# Fitting a helical minibinder to a Methylomonas cupin protein

The starting design is a 66-residue minibinder that lays its second helix across the target, a cupin domain-containing protein from Methylomonas. The sequence used may be just one domain of that protein.

Target sequence: MNTYLFDDRRIDWQTLEGFEHLRYFILNIDANSNIIDVLFKFAAGQQIVLHRHKAPNHIFVIQGEHRIYQADGALKEIRPVGSYTLSPASDVPHREGGGDIDVILLFSIRGGTDGLYDILDDNTKVICSLAMSDFVALHQAQSGQIG

Starting binder: NEEEEEEDDKKLLKFAAKVLRYQQELKDAEDSGASSRKILKIKAELAINSRFFNFYYEKYLERLAQ

The predicted pose of the binder on its target:
Amino acid sequence: MNTYLFDDRRIDWQTLEGFEHLRYFILNIDANSNIIDVLFKFAAGQQIVLHRHKAPNHIFVIQGEHRIYQADGALKEIRPVGSYTLSPASDVPHREGGGDIDVILLFSIRGGTDGLYDILDDNTKVICSLAMSDFVALHQAQSGQIG
Amino acid sequence: NEEEEEEDDKKLLKFAAKVLRYQQELKDAEDSGASSRKILKIKAELAINSRFFNFYYEKYLERLAQ
């Protein structure tokens, strides 16, 4: 079995407690256009927290398979390495994960004033909404720079 | 139902403990003159975990009000 592995040794993967199976590295935040370019790494065989996308995401699969699951955990879609997806904002909640290996993804998030993601409990009630300002704070923490 | 309430109570306690831990870590980091990167990371963790805590705490208060 031939499996492409991206050399991610130069990426200083970040974690955030409470977001299991997920690592990130913010590449850029363009405040003028409200665009966030972020790398995500989702663990092989796992599902991240239930959420919905409040903003369009343009997604490219760098490594592995990007697996999309329904809220109940059932597999909905598999996006193989090299896939590019224009994923609109949607009220439909889902989970995401990797396949046989960790998936590595570029997300280009098209933000605005309405928030970027709703993080949900198992009854689809909103725990919190993540906005552009949350990503700015995470990026500052990642780089050690204020502002 | 009781099973959902028990799970919510576990999450309430879990996030309460995380908030208290990050508050203490922030104080210790500021008192010791830790790096800006370390302090900013603790602040980001605290901010997000506080929102999780508030969610479960508000659910708990709603349950008591019934």
């Amino acid at each position: 079995m031939n499996t492409y592995l991206f050399d991610d040794r130069r990426i200083d993967w970040q974690t955030l407690e409470g977001f299991e199976h997920l690592r990130y590295f913010i590449l850029n935040i363009d405040a003028n256009s409200n665009i966030i370019d972020v790398l995500f790494k989702f663990a092989a065989g796992q599902q991240i927290v239930l959420h919905r996308h409040k903003a369009p995401n343009h997604i490219f699969v760098i490594q592995g398979e990007h697996r999309i699951y329904q809220a109940d955990g059932a597999l909905k879609e598999i996006r193989p390495v090299g896939s590019y997806t224009l994923s609109p904002a949607s009220d439909v909640p889902h989970r995401e994960g990797g396949g046989d290996i960790d998936v590595i993804l570029l997300f280009s998030i098209r933000g605005g004033t309405d928030g970027l993601y709703d993080i949900l409990d198992d009854n689809t009630k909103v725990i919190c909404s993540l906005a552009m300002s949350d990503f700015v704070a995470l990026h500052q923490a990642q780089s050690g720079q204020i502002g | 139902n009781e099973e959902e309430e028990e799970e919510d109570d576990k999450k309430l306690l879990k996030f309460a403990a995380k908030v208290l831990r990050y508050q203490q870590e922030l104080k210790d980091a500021e008192d010791s003159g830790a790096s800006s990167r370390k302090i900013l990371k603790i602040k980001a963790e605290l901010a997000i975990n506080s929102r999780f805590f508030n969610f479960y705490y508000e659910k708990y208060l709603e349950r008591l009000a019934q």

One end of the second helix meets the target's helix around Ala141. Its middle crosses the target's loop at Thr15 to Phe19, and its far end rests on the strand around Ile127. The binder's first helix reaches the target's Glu17.

All structures and binding effects here are computed, so however believable they look, they remain predictions. Each round alters the parent, meaning the best design so far, and is compared with it.

## The two ends of the second helix

Which tag fits arginine 37 to isoleucine with isoleucine 48 to leucine: better, worse or tie? Worse, by prediction, so the starting design stays the parent. Arg37 makes a salt bridge with the target's Asp12 and a hydrogen bond to its Gln142 backbone, whereas isoleucine only packs nearby. Leu48 keeps the contact with the target's Leu16, so the lost polar bonds are a plausible cause.

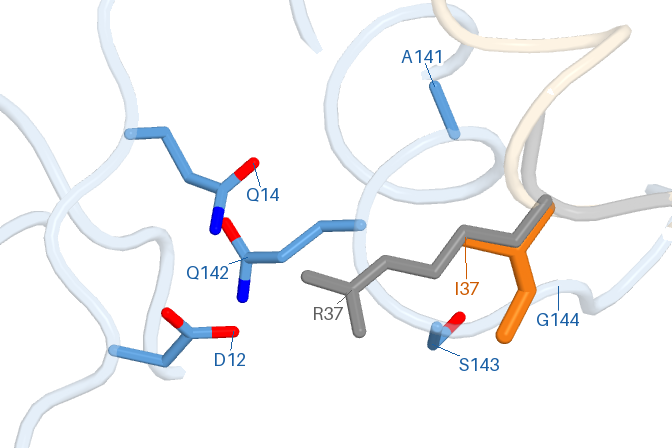
Arginine 37 to isoleucine near the target's Asp12 and Gln142, with the old side chain gray, the new one orange and target residues blue. Dashes in these pictures mark polar contacts in a single prediction; some don't hold up in repeat predictions, and the text doesn't count them.

Do leucine 40 to isoleucine, lysine 41 to arginine and lysine 59 to glutamate disrupt association with the target? Yes, predicted association weakens. Arg41 adds a hydrogen bond to the target's Gln14, and Glu59 trades a salt bridge with the target's Asp121 for one with Lys125. However, Ile40 loses the target's Gly144, and the binder's Arg37 loses its salt bridge. No single change can be blamed.

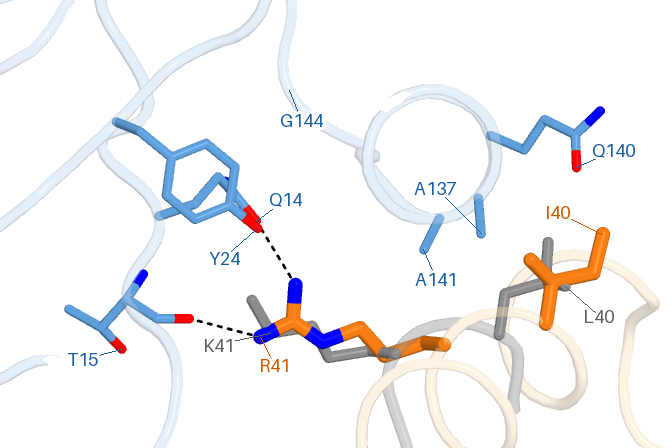
Leucine 40 to isoleucine and lysine 41 to arginine, with the target's Gln14, Thr15 and Ala141.

Would phenylalanine 55 to glutamine with glutamate 62 to leucine be a gain or a loss? A large predicted loss. Phe55 lies against the target's Asp121, Lys125, Val126 and Ile127, but glutamine finds no lasting contact and the binder shifts. Position 62 has no stable partner either way, which points toward the missing ring.

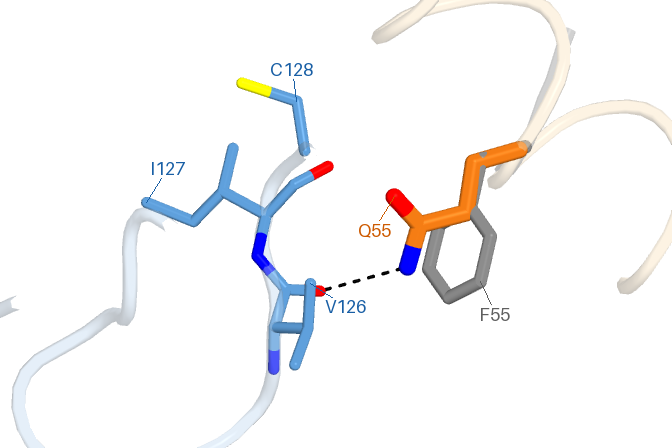
Phenylalanine 55 to glutamine near the target's Val126 and Ile127, with the old binder laid onto the new pose.

## The face toward the loop and strand

Do lysine 41 to glutamine, asparagine 49 to aspartate and phenylalanine 52 to leucine improve or worsen binding? They worsen predicted binding greatly, and the binder cannot be placed reliably. In the parent, Lys41 bonds to the target's Thr15 backbone and Phe52 covers its Phe19, Ile127 and Cys128. Asp49 might also repel the target's Glu17, but there is no dependable structure to check.

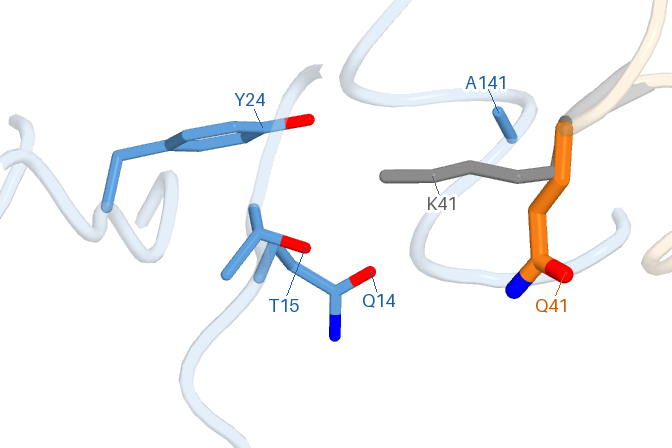
Lysine 41 to glutamine near the target's Thr15 and Ala141, with the variant laid onto the parent's pose.

Is the variant with isoleucine 48 to valine, phenylalanine 52 to leucine and phenylalanine 55 to leucine better, worse or tied? Far worse in the prediction, with no trustworthy placement. These side chains cover the target from Leu16 across to Ile127. All stay hydrophobic but shrink, perhaps leaving too little bulk to fill the interface.

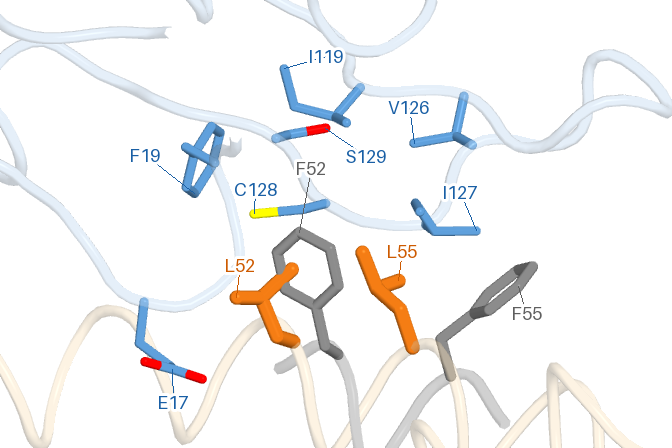
Phenylalanines 52 and 55 to leucine, with the target's Phe19, Ile127 and Cys128.

Is association disrupted by isoleucine 48 to valine, arginine 51 to tryptophan and phenylalanine 55 to tyrosine? Yes, severely in the model, which again settles on no clear arrangement. Arg51 packs against the target's Cys128, bonds to its Ser129 backbone and pairs with Asp134. Tryptophan cannot supply that positive charge, though the other changes may matter too.

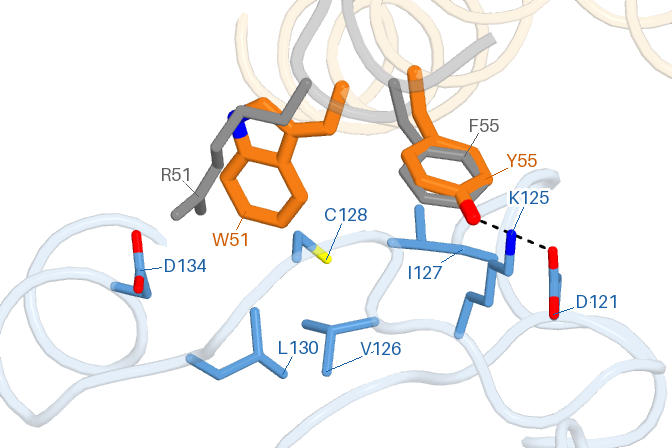
Phenylalanine 55 to tyrosine and arginine 51 to tryptophan, with the target's Ile127, Cys128 and Asp134.

## Around the target's Glu17

Are tyrosine 22 to tryptophan and arginine 37 to histidine a gain or a loss? Neither: predicted binding is about the same, and the parent stays. Trp22 preserves the hydrogen bond to the target's Glu17. His37 gives up the Asp12 salt bridge and only grazes the target, while the binder's Lys14 gains one with the target's Glu20. The Asp12 pairing therefore seems dispensable, which also leaves the first round's cause open.

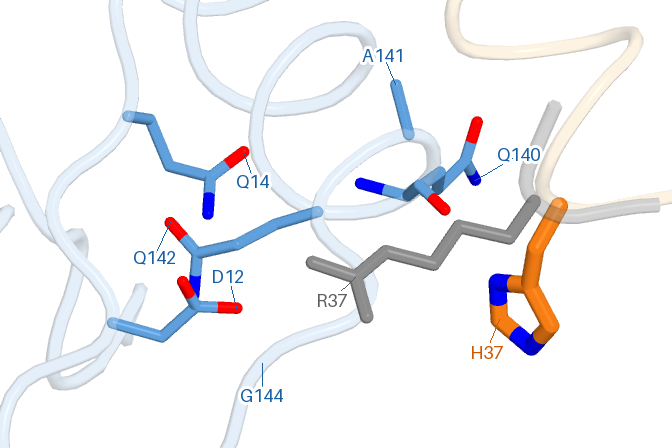
Arginine 37 to histidine beside the target's Asp12, Gln140, Ala141 and Gln142.

Does binding improve or worsen with glutamate 4 to asparagine, glutamate 45 to valine and tyrosine 56 to leucine? It is predicted to worsen sharply. Val45 still touches the target's Leu16 but cannot hydrogen-bond to its Glu17 backbone as glutamate does. Positions 4 and 56 lose only faint contacts, making position 45 a reasonable suspect.

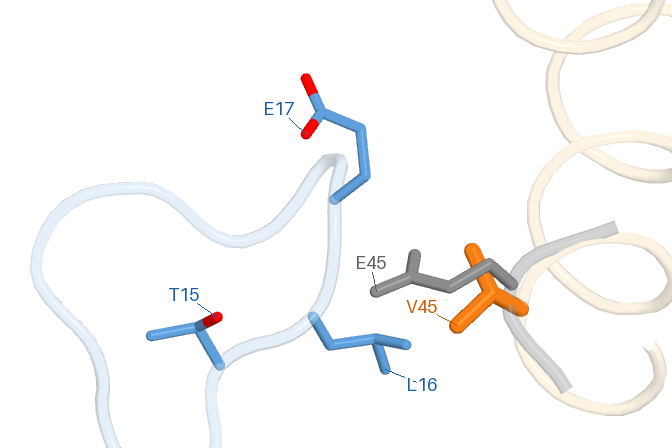
Glutamate 45 to valine beside the target's Thr15, Leu16 and Glu17.

How would you tag lysine 18 to isoleucine with glutamate 45 to aspartate? Better, by prediction, and this becomes the parent. Ile18 packs against the target's Glu17 without the former salt bridge, and the shorter Asp45 keeps the bond to that residue's backbone. The binder's Asn49 now bonds there too, and its Lys14 pairs with the target's Glu20. The loop may fit more snugly, though neither change is tested alone.

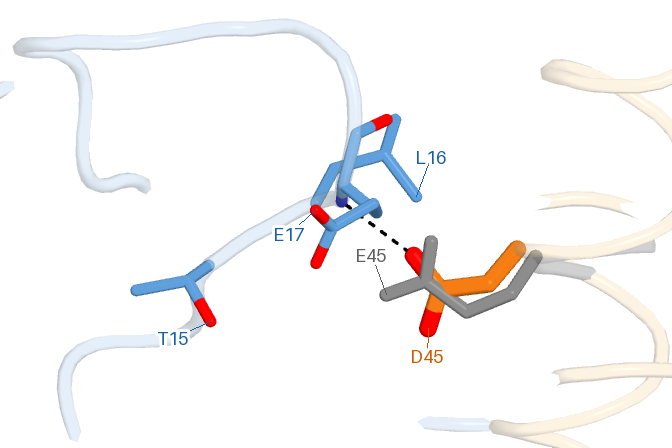
Glutamate 45 to aspartate against the target's Thr15, Leu16 and Glu17.

## The hydrophobic patch and its rim

Do lysine 14 to aspartate, isoleucine 48 to valine and arginine 51 to tyrosine disrupt association? Yes, heavily in the prediction, leaving no credible bound arrangement. The changes remove the positive partners of the target's Glu20 and Asp134 and trim the side chain covering its Leu16 and Phe19. Any of these could contribute.

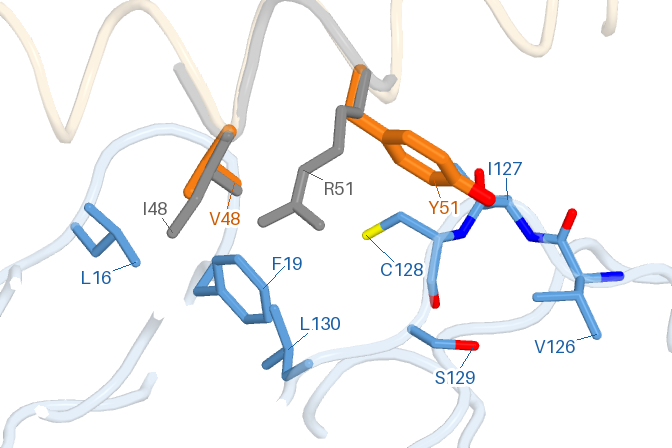
Arginine 51 to tyrosine and isoleucine 48 to valine near the target's Leu16, Phe19 and Cys128, with the variant laid onto the parent's pose.

Would lysine 14 to arginine with phenylalanine 52 to methionine be a gain or a loss? Neither, as modelled, so the parent is kept. Arg14 maintains the salt bridge with the target's Glu20. Met52 loses the target's Ile119 but still covers Phe19, Ile127 and Cys128, suggesting that a long, flexible hydrophobic chain can stand in for this ring.

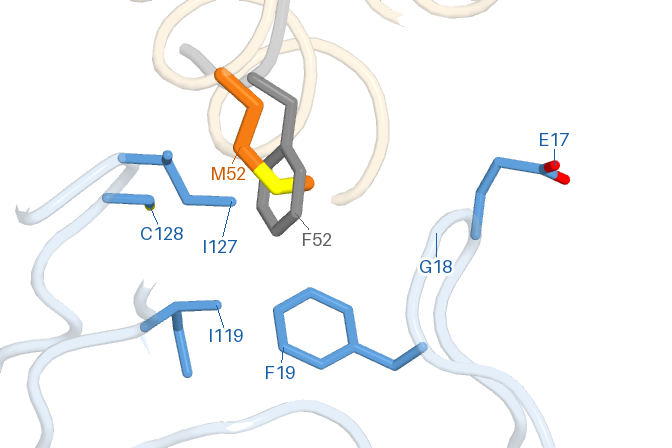
Phenylalanine 52 to methionine among the target's Phe19, Ile119, Ile127 and Cys128.

Do aspartate 45 to lysine and phenylalanine 55 to valine improve or worsen binding? Predicted binding becomes much worse, and the binder moves. Lys45 leaves the target's Glu17 loop to pair with Asp121, while Val55 leaves the target's Ile127 for Ala137. The new salt bridge belongs to a different arrangement and apparently cannot repay what is lost.

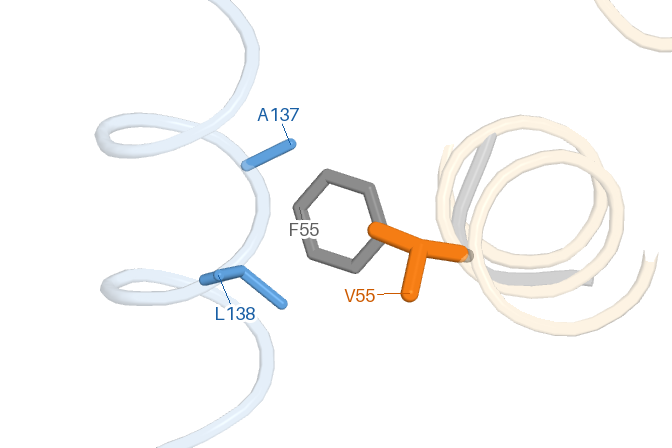
Phenylalanine 55 to valine near the target's Ala137 and Leu138, with the old binder laid onto the new pose.

Better, worse or tie for glutamate 4 to tyrosine with phenylalanine 52 to glycine? Far worse, the model predicts. Tyr4 loses a hydrogen bond to the target's Asn123, and Gly52 merely brushes the target's Ile127. With no side chain, glycine probably leaves a hollow over the hydrophobic patch, and it also tends to destabilize helices.

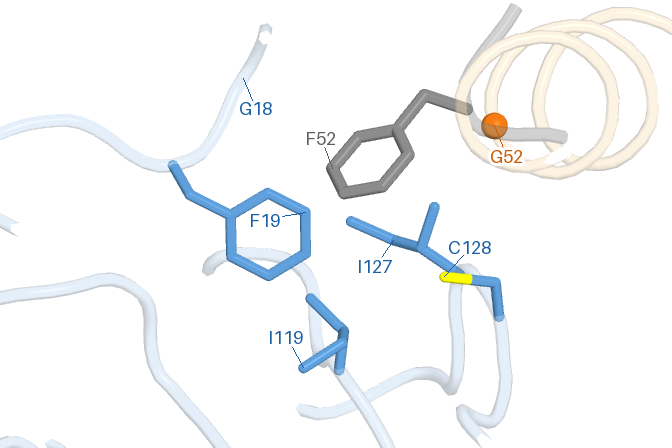
Phenylalanine 52 to glycine, with the target's Phe19, Ile127 and Cys128.

## Between the target's Thr15 and Ala141

Do glutamate 4 to tyrosine, lysine 14 to arginine and lysine 41 to glutamate disrupt association? Yes, predicted association falls steeply. Arg14 keeps its salt bridge, but Tyr4 again loses the bond to the target's Asn123. Glu41 cannot donate a hydrogen bond to the target's Thr15 backbone, and the binder's Asp45 and Asn49 let go of the Glu17 backbone, suggesting a looser hold along the loop.

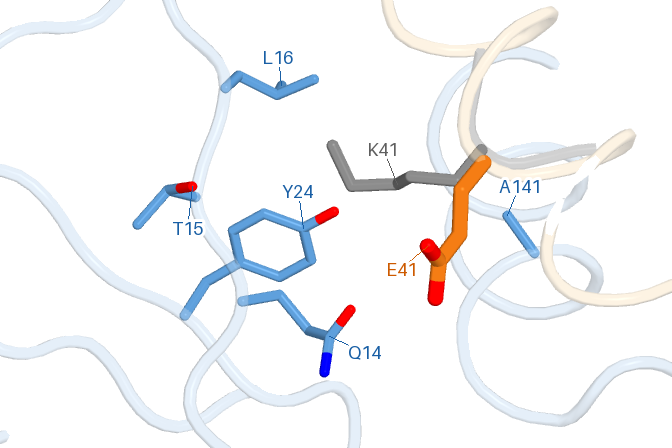
Lysine 41 to glutamate near the target's Gln14, Thr15 and Ala141.

Would tyrosine 22 to leucine, lysine 41 to tryptophan and tyrosine 56 to arginine be a gain or a loss? A large loss is expected. Leu22 gives up the hydrogen bond to the target's Glu17, and Arg56 stays marginal. Bulky Trp41 only skims the target's Thr15 and Ala141, where lysine bonds and packs. The binder's Asp45 also sits close to Glu17's like charge, which may add repulsion.

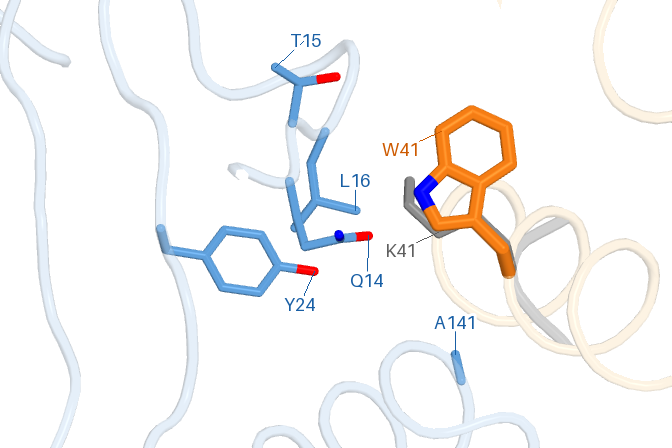
Lysine 41 to tryptophan beside the target's Gln14, Thr15 and Ala141.

Do lysine 41 to glutamate and asparagine 49 to methionine improve or worsen binding? They worsen it in the prediction. Glu41 still packs against the target's Ala141, and Met49 against its Glu17 and Gly18, but both lose their hydrogen bonds to the loop's backbone. Packing alone seems a poor substitute here.

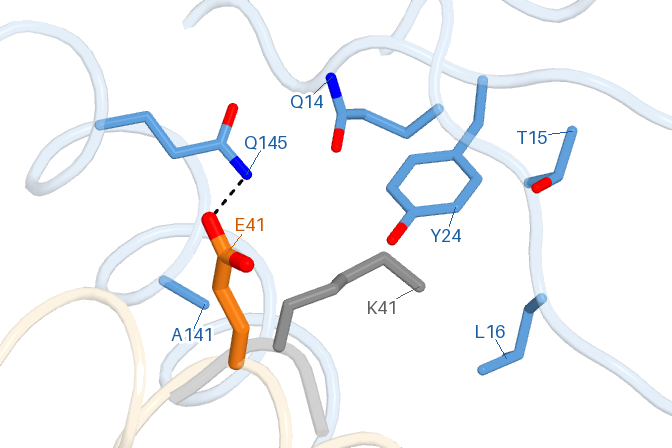
Lysine 41 to glutamate, with the target's Thr15, Leu16 and Ala141.

## Along the length of the interface

Which tag suits glutamate 4 to aspartate with phenylalanine 55 to methionine? Far worse, as computed. The shorter Asp4 loses the bond to the target's Asn123. Met55 retains the target's Ile127 but not Asp121, Lys125 or Val126, so it may lack the breadth this surface needs.

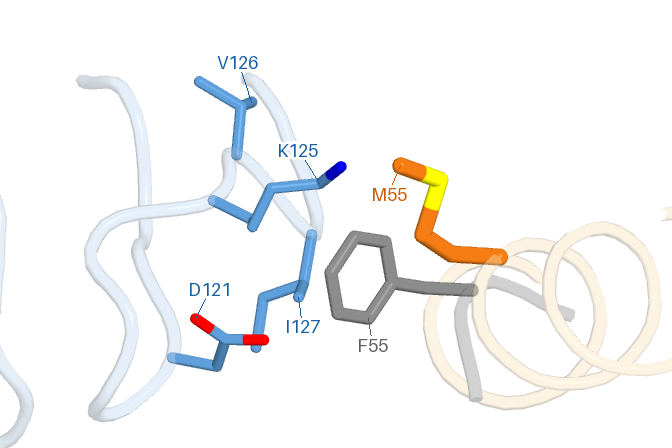
Phenylalanine 55 to methionine against the target's Asp121, Lys125, Val126 and Ile127.

Do arginine 37 to lysine and tyrosine 56 to phenylalanine disrupt association? No, predicted association is essentially unaffected, and the parent stays. Lys37 keeps the salt bridge with the target's Asp12 but drops the bond to its Gln142 backbone, while Phe56 rests more firmly on the target's Ile127. These small differences may offset each other.

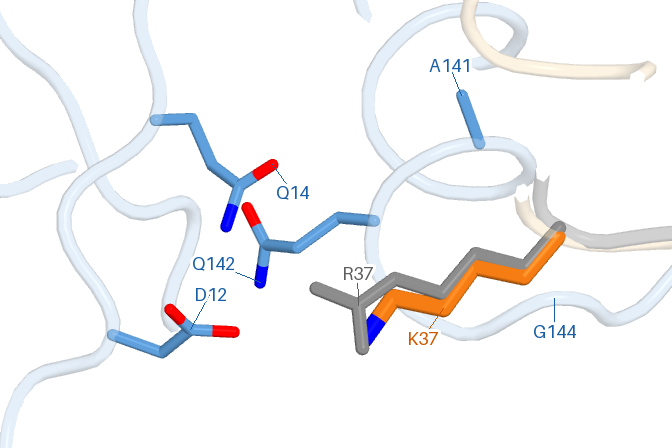
Arginine 37 to lysine near the target's Asp12, Gln142 and Gly144.

Would tyrosine 22 to leucine, serine 35 to proline and phenylalanine 52 to methionine be a gain or a loss? A predicted gain, and all three are kept. Leu22 packs against the target's Glu17 without a hydrogen bond, Met52 covers its Phe19, Ile127 and Cys128, and the binder's Ala44 now meets the target's Ala137 and Leu138. Pro35 makes no lasting contact but might stiffen the loop leading into the second helix. The contacts do not reveal which change deserves credit.

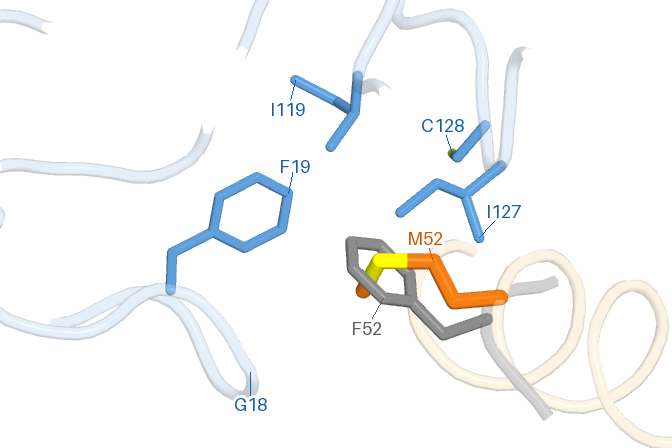
Phenylalanine 52 to methionine, with the target's Phe19, Ile127 and Cys128.

## What this target wants

That variant is the best overall, with a confidently modelled interface and far better predicted binding than the start. It carries Ile18, Leu22, Pro35, Asp45 and Met52.

Final binder: NEEEEEEDDKKLLKFAAIVLRLQQELKDAEDSGAPSRKILKIKADLAINSRMFNFYYEKYLERLAQ

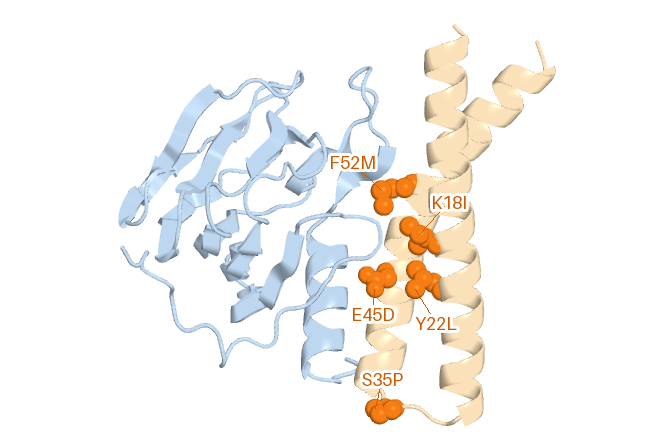
The final complex, with the target pale blue, the binder pale orange and side chains that differ from the start as orange spheres.

The predictions favor a hydrophobic core made of the binder's Ile48, phenylalanine or methionine at 52, and Phe55, covering the target from Phe19 to its strand at Ile127. Every variant replacing Phe55 or putting valine at 48 fares far worse, though always alongside other changes.

Around that core, they favor Lys41 for the target's Thr15 backbone, Asp45 and Asn49 for its Glu17 backbone, and Arg51 for its Ser129 and Asp134. A positive side chain at 14 suits the target's Glu20, while hydrophobic ones at 18 and 22 can pack against its Glu17. Position 37 is more forgiving, accepting lysine or histidine in the combinations tried.

The predictions argue against small side chains in the core, aromatic replacements for Arg51, reversed charges at 41 or 45, and trading hydrogen bonds to the target's loop backbone for packing alone.